Student: The target is the tail terminator from Rothia, possibly just one domain of it: MTPQVGSGMLHAPDVFAALRKEVKSLWGSPVYVAEPPNPRPDGVFAVFTPSGGAEGSPAHGQRAFIADVWGSTAQDAYNAAEELRGALRSIVNQEVLVSVGKPVLVYGVDPVGGVVWMPDPDDKIPRFRMNFTVTYRNTWIDQL

The starting minibinder is: PSKSPNGKPTEEEKKALNAILIILSNIIYALHELKMAGVYPEEMDKLMNEAHAAIDEVDRMLQ

In silico complex, binder last:
Amino acid sequence: MTPQVGSGMLHAPDVFAALRKEVKSLWGSPVYVAEPPNPRPDGVFAVFTPSGGAEGSPAHGQRAFIADVWGSTAQDAYNAAEELRGALRSIVNQEVLVSVGKPVLVYGVDPVGGVVWMPDPDDKIPRFRMNFTVTYRNTWIDQL
Amino acid sequence: PSKSPNGKPTEEEKKALNAILIILSNIIYALHELKMAGVYPEEMDKLMNEAHAAIDEVDRMLQ
């Protein structure tokens, strides 16, 4: 019996939002969760979208997410995507804050596959897609 | 009163601002799911834009 619908709220509720903030600081361009604002900004930006993941234990989690990177040209989008990939990979054994003010320890953010050309279908705005797995520890769950 | 010399947030203020970013991000995820389900999609867009703007403001305060 699961006590809560989508027990993901107990093991991964905020890790993507925390990664957004950390990566924006490292990468320097806008990073959004779920979808960009409407209208979208000009130039380089990224969107993080959850894409599943394997449950480890209540105290540990591993989640998959997609990072999409837009740019004004394909070269701008590609260069920005490679830089974002580097920024995400630099997050190793790093505490990030989540709701309630307690940190989650991110063990690492690992790429799955490469940087994939995937232009925005509506107006063919240059966009690259990357897939990652974030591995983390939910220290605040230990206190519930 | 524990403001930094440059008007930058203290460590306690940074913790509170980061918690606000997480809450706003979770609101955007929920609004996005409602939009994808067809629940008042135009209003969900408007609310998400407001949440994005709030995140931008808090990001600026953390710099």
């Amino acid at each position: 019996m699961t006590p809560q619908v989508g027990s993901g709220m107990l093991h991964a509720p905020d890790v993507f939002a925390a990664l957004r903030k950390e990566v924006k600081s490292l990468w320097g361009s806008p990073v959004y969760v779920a979808e960009p604002p409407n209208p979208r900004p000009d130039g380089v930006f990224a969107v993080f979208t959850p894409s599943g993941g394997a449950e480890g234990s209540p105290a540990h989690g591993q989640r998959a997410f997609i990072a999409d990177v837009w740019g004004s040209t394909a070269q701008d989008a590609y260069n920005a995507a490679e830089e974002l990939r580097g920024a995400l990979r630099s997050i190793v054994n790093q505490e990030v804050l989540v709701s309630v003010g307690k940190p989650v320890l991110v063990y690492g953010v690992d790429p799955v596959g490469g940087v994939v050309w995937m232009p925005d279908p509506d107006d063919k705005i240059p966009r690259f897609r990357m897939n990652f797995t974030v591995t983390y520890r939910n220290t605040w769950i230990d206190q519930l | 009163p524990s403001k930094s010399p440059n008007g930058k947030p203290t460590e306690e203020e940074k913790k509170a601002l980061n918690a606000i970013l997480i809450i706003l991000s979770n609101i955007i995820y929920a609004l996005h799911e409602l939009k994808m389900a067809g629940v008042y999609p135009e209003e969900m867009d408007k609310l998400m834009n407001e949440a994005h703007a709030a995140i931008d403001e808090v990001d600026r305060m953390l710099q």

Tutor: All the structures and effects we discuss are computed predictions for the binding interface, not measurements.

Student: Tell me whether S25T/D56E affects how the binder binds the target.

Tutor: It seems to: predicted binding improves. On the binder's first helix, S25 only grazes target A17 and V33, whereas threonine, with its extra methyl group, settles against A17. On the second helix, D56 has no steady partner, and the longer glutamate just reaches target K24 and Y32. Binder K15 loses contact with target L97. Either replacement could account for the gain, and this mutant becomes the reference.

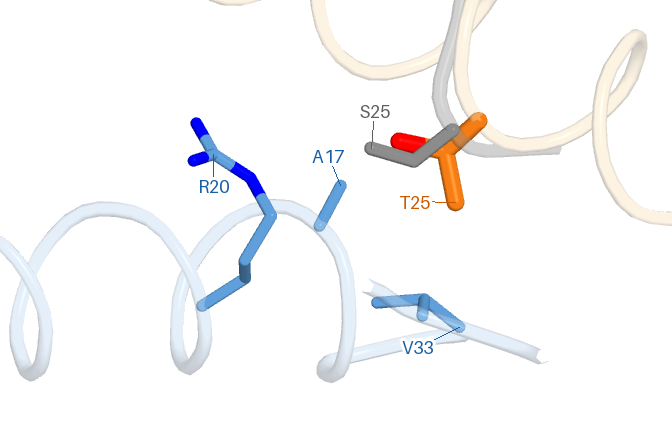
S25T beside target A17, R20 and V33, with the old side chain gray, the new one orange and target residues blue. Dashes in these pictures mark polar contacts in a single prediction; the description keeps to bonds found in a majority of the models.

Student: Does N49K help or hurt?

Tutor: It hurts badly in the prediction. N49, on the second helix, rests against target P37 and hydrogen-bonds to the backbone of N38. With lysine, the binder has no reliable placement. A short amide may suit this target loop better than a long, charged chain.

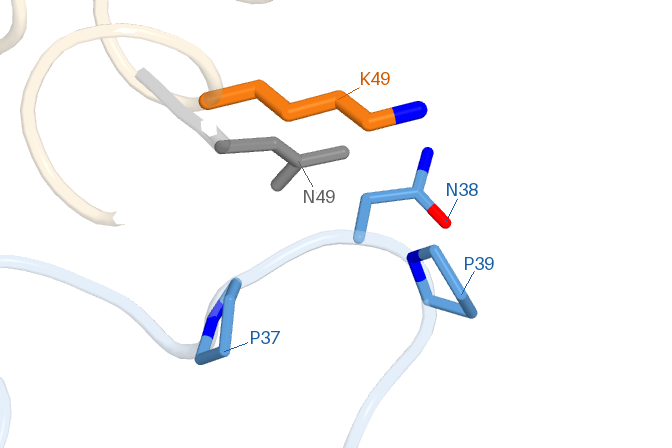
N49K with target P37, N38 and P39.

Student: Does L21V weaken or strengthen the binder's grip?

Tutor: It weakens the predicted grip greatly. Binder L21, on the first helix, lies against target K21, while the shorter valine only brushes target R20. Contacts gained elsewhere, including a hydrogen bond from binder N26 to target D14, don't compensate. Leucine's reach probably matters, and valine is also less favorable in a helix.

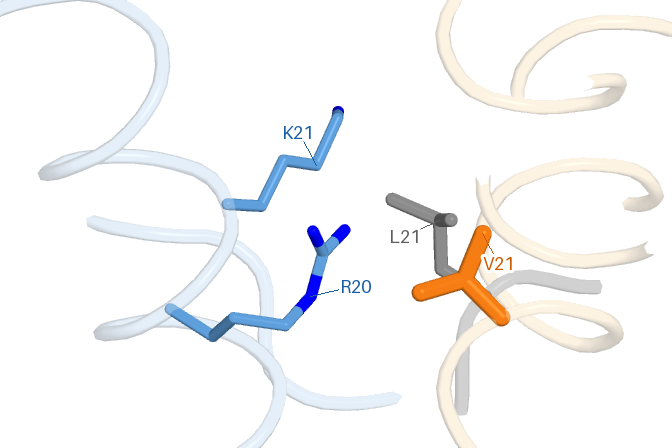
L21V with target R20 and K21.

Student: After H32L, how well does this binder bind?

Tutor: Probably far less well than the reference. H32, on the first helix, touches target A34 and hydrogen-bonds to E35. Leucine has neither a flat ring nor polar atoms, and the model finds no convincing complex. This mutant alone can't tell us which loss matters.

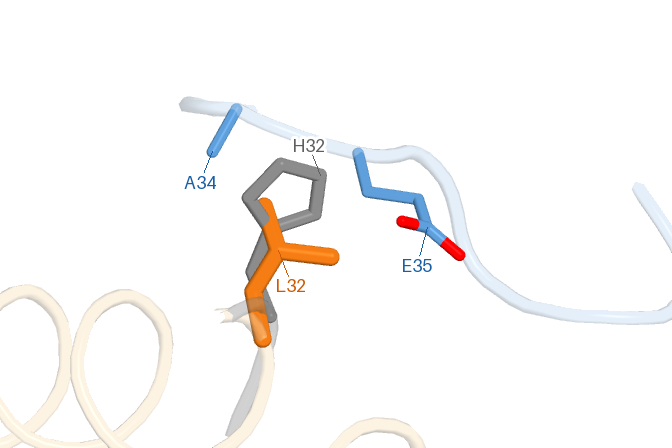
H32L with target A34 and E35.

Student: Tell me whether N49K/E50I affects binding.

Tutor: It seems to: predicted binding weakens sharply, with no dependable arrangement of the two chains. Binder E50, on the second helix, has no steady target contact to lose, while N49 has its hold on target P37 and N38. N49K alone is just as disruptive, so all we learn about isoleucine is that it offers no rescue.

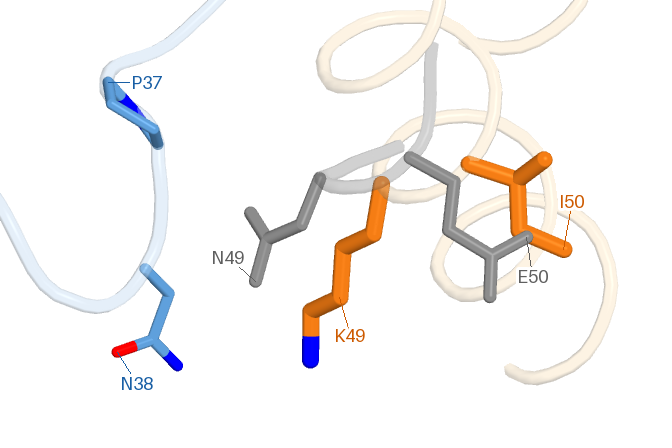
N49K/E50I near target P37 and N38.

Student: Does H32F help or hurt?

Tutor: It helps, by the prediction. Phenylalanine gives up the hydrogen bond but lies against both target A34 and E35. Binder M48 leaves target E35, while binder K15 gains contact with target S99, and binder N18 hydrogen-bonds to the backbone of target V98. Since histidine and phenylalanine both fit and leucine doesn't, a flat ring seems more important than the hydrogen bond. H32F joins the reference.

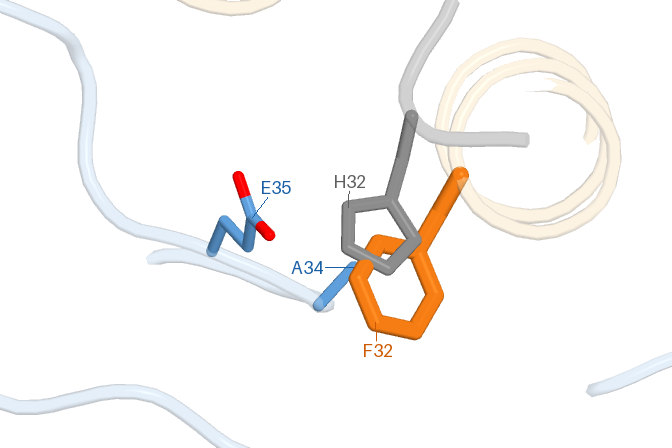
H32F with target A34 and E35.

Student: Does Y29F weaken or strengthen the grip?

Tutor: It strengthens the modelled grip. Y29, on the first helix, nestles among target F16, V33, A34 and P50, and hydrogen-bonds to the backbone of F48. Phenylalanine loses that bond but keeps the other contacts, and binder D59 sits closer against target K24. In this largely nonpolar site, taking the hydroxyl out of water may cost more than its bond repays. Y29F is carried forward.

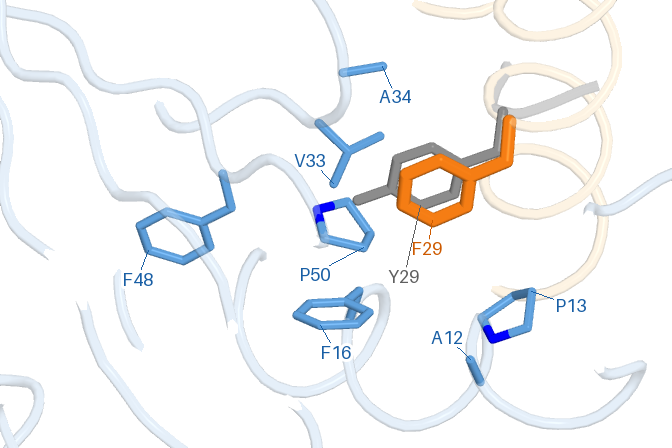
Y29F among target F16, V33, A34, F48 and P50.

Student: After A19K/F29Y, how well does it bind?

Tutor: Probably less well than the reference. Binder position 19, on the first helix, only skims target S99 as either alanine or lysine. Tyrosine at 29 touches the same four target residues as phenylalanine. The drop fits the preference for phenylalanine we just saw, though the lysine may contribute too.

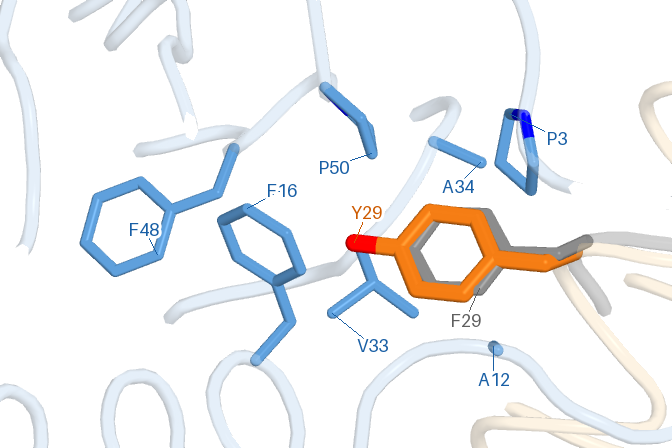
F29Y among target F16, V33, A34, F48 and P50.

Student: Tell me whether I22N affects binding.

Tutor: It seems to: computed binding weakens. I22, on the first helix, spans target D14 and L97. Asparagine touches A17 instead, and binder N18 loses contact with target S99. A small polar group is probably a poor substitute for hydrocarbon next to the target's leucine.

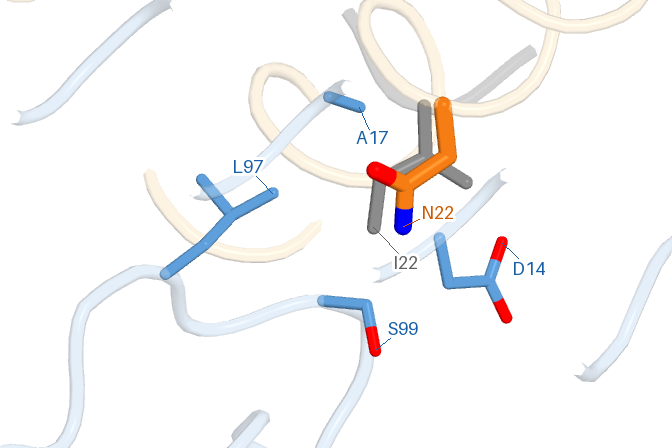
I22N with target D14, A17, L97 and S99.

Student: Does N26D help or hurt?

Tutor: Neither, as far as the prediction shows. Asparagine and aspartate are nearly the same shape, and both lean on target P13 from the first helix. The added charge makes little apparent difference, and the reference keeps N26.

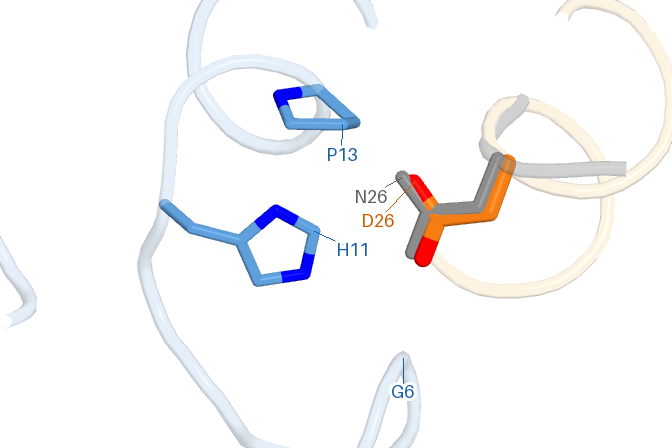
N26D with target G6, H11 and P13.

Student: Does T10S/H52K weaken or strengthen the grip?

Tutor: It weakens the predicted grip greatly, leaving no trustworthy bound structure. T10, in a binder loop, has no steady target contact. H52, on the second helix, fits against target Y32 and P37 and hydrogen-bonds to the backbone of E35. Losing that ring is the likelier cause, since flexible lysine would struggle to do both jobs, but the replacements aren't separated.

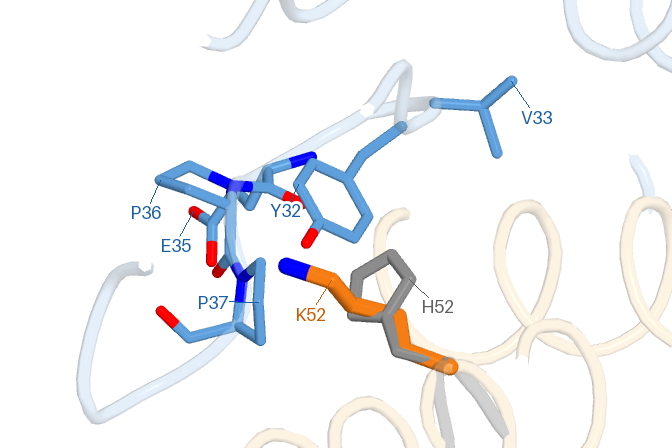
H52K, laid onto the reference's pose, with target Y32, E35 and P37.

Student: After A16Q/N26D, how well does it bind?

Tutor: Probably better than before. A16, on the first helix, has no steady contact, but glutamine reaches target V100. Binder position 26 stays against target P13. Binder T25 also gains target P13 and F16, and binder F29 gains target H11. Because N26D alone is neutral on the same reference, the gain probably comes from A16Q or from the pairing. Both enter the reference.

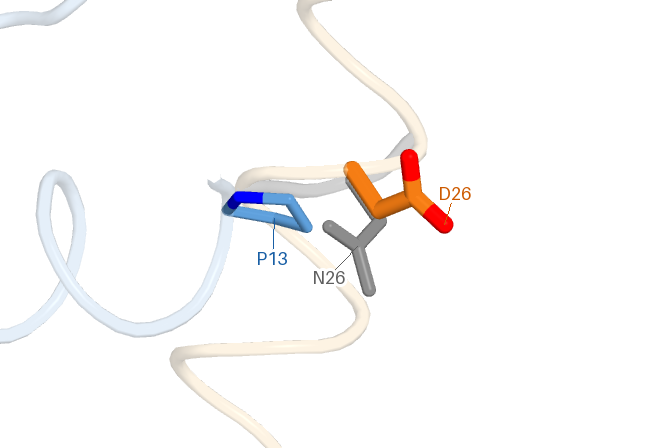
N26D with target P13.

Student: Tell me whether I22K/D59S affects binding.

Tutor: It seems to: predicted binding weakens drastically, and the binder's position becomes uncertain. Lysine puts a charge where binder I22 meets target P13, D14 and L97. Serine removes the charge with which D59, on the second helix, forms salt bridges to target R20 and K24. Either could be costly, and I can't divide the blame.

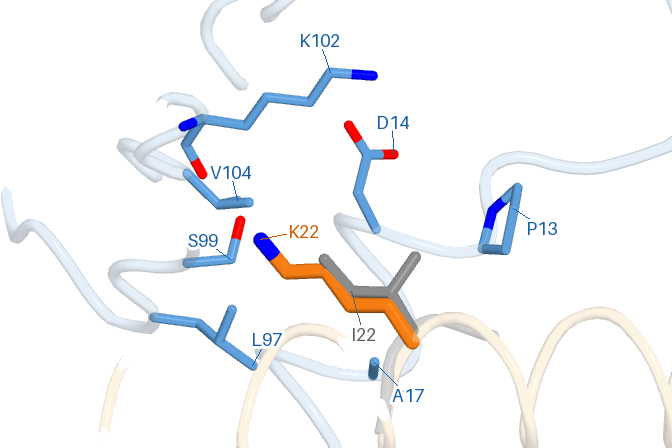
I22K, laid onto the reference's pose, with target P13, D14 and L97.

Student: Does E33R help or hurt?

Tutor: It hurts predicted binding. E33, on the first helix, hydrogen-bonds to target H11, while arginine finds no steady partner. Binder T25 and D26 also lose target P13, and binder F29 loses H11. The glutamate may help hold this edge of the interface together.

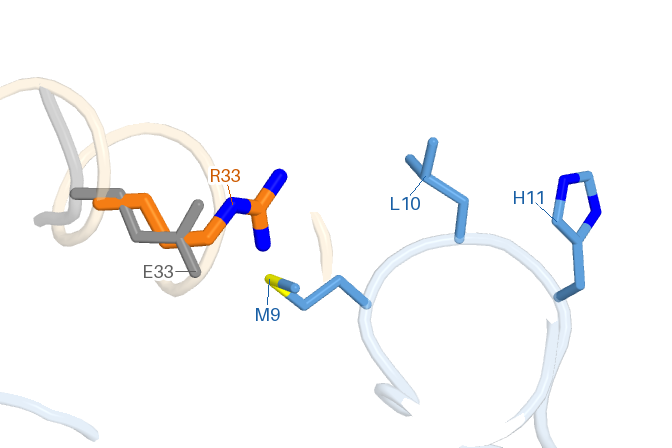
E33R with target M9, L10 and H11.

Student: Does I22Y/E33T weaken or strengthen the grip?

Tutor: It weakens the computed grip greatly. Tyrosine at binder position 22 keeps target L97 but trades P13 and D14 for A17, A18 and S99. Threonine at 33 loses the bond to target H11. Binder K15 parts from target V98 and S99, and binder N18 loses its bond to V98. Binder E56 gains contact with target Y32, but binder D26 ends up near the like charge of target D14. The bulky ring may shift the helix, though this pair doesn't isolate it.

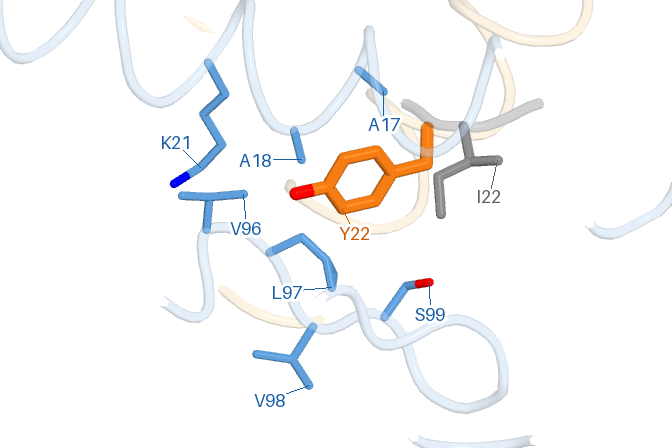
I22Y with target A17, A18, L97 and S99.

Student: After K15L, how well does it bind?

Tutor: Probably about as well as before. K15, on the first helix, runs along target V98, S99 and V100, and leucine keeps the first two. That suggests lysine's hydrocarbon stretch matters more here than its charge. The reference keeps K15.

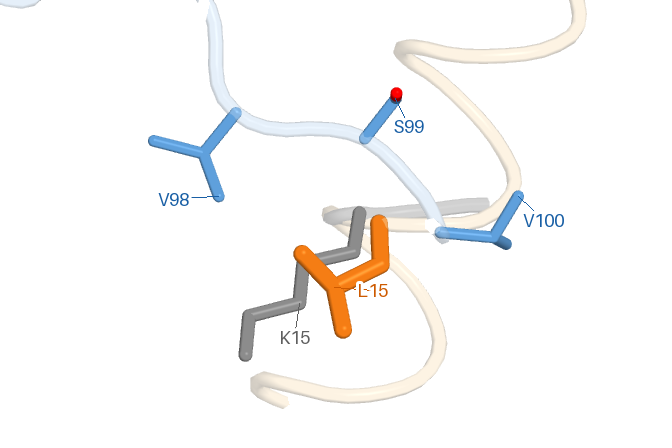
K15L with target V98, S99 and V100.

Student: Tell me whether E33T affects binding.

Tutor: It seems to: predicted binding weakens. Threonine doesn't replace glutamate's bond to target H11, and binder F29 loses H11 too, as it does with arginine. Glutamate's reach and ability to accept a hydrogen bond probably both count. The drop is smaller than with I22Y/E33T, suggesting that the tyrosine adds harm of its own.

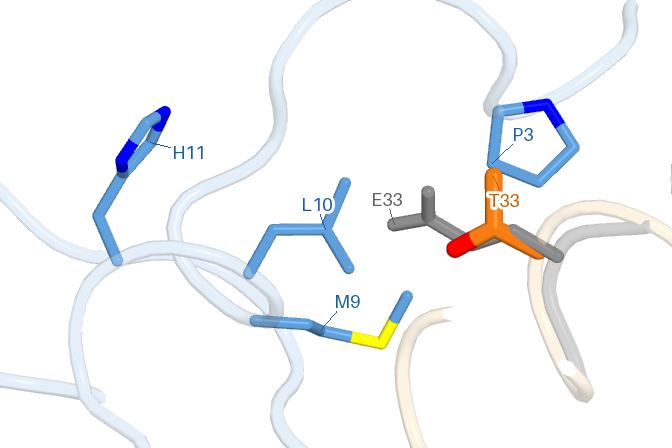
E33T with target M9, L10 and H11.

Student: Does E33Q/N49K help or hurt?

Tutor: It hurts badly in the model, which cannot place the binder with confidence. The replacements alter both binder E33, the partner of target H11, and binder N49, the partner of target N38. N49K alone does the same on an earlier reference, so we can't judge whether glutamine could stand in for glutamate.

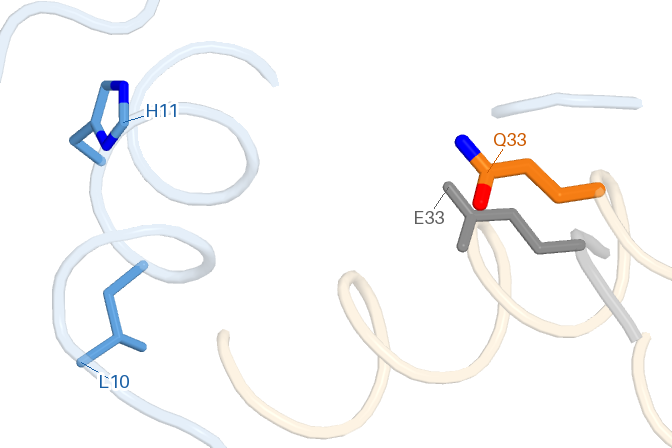
E33Q with target L10 and H11.

Student: Which design is best overall?

Tutor: The reference carrying A16Q/S25T/N26D/Y29F/H32F/D56E. It has a confidently modelled interface and is predicted to bind far better than the starting design.

Its sequence is: PSKSPNGKPTEEEKKQLNAILIILTDIIFALFELKMAGVYPEEMDKLMNEAHAAIEEVDRMLQ

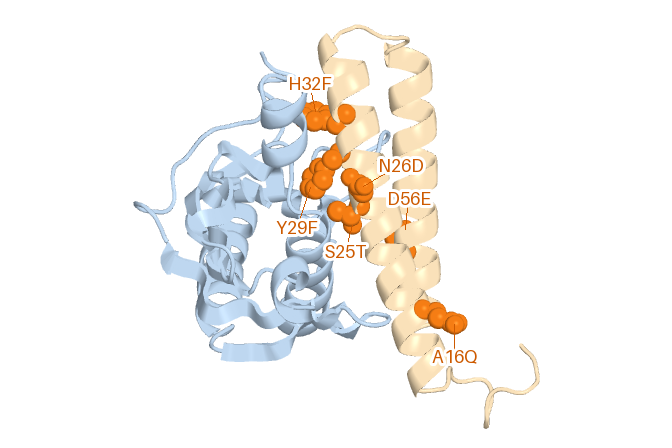
The whole final complex, with the target pale blue, the binder pale orange and side chains that differ from the start as orange spheres.

Student: What does this target want from a binder?

Tutor: The predictions favor a largely nonpolar face on the binder's first helix. That means phenylalanine at 29 among target F16, V33, A34 and P50, and a flat ring at 32, preferably phenylalanine, against target A34 and E35. Binder L21 and I22 supply medium-sized hydrocarbon chains for target K21 and L97, respectively. Binder T25 and Q16 add contacts, though each arrives with another replacement.

Around that face, they favor well-placed polar groups: binder E33 for target H11, and binder N49 for the backbone of target N38. Binder N18 and H52 also bond to the target's backbone, and binder D59 pairs with target R20 and K24, but none of those three is tested alone. Binder positions 15 and 26 tolerate the alternatives tried.

They argue against lysine at binder position 49, valine at 21, leucine at 32, a hydroxyl on the ring at 29, asparagine and probably tyrosine at 22, and arginine or threonine at 33.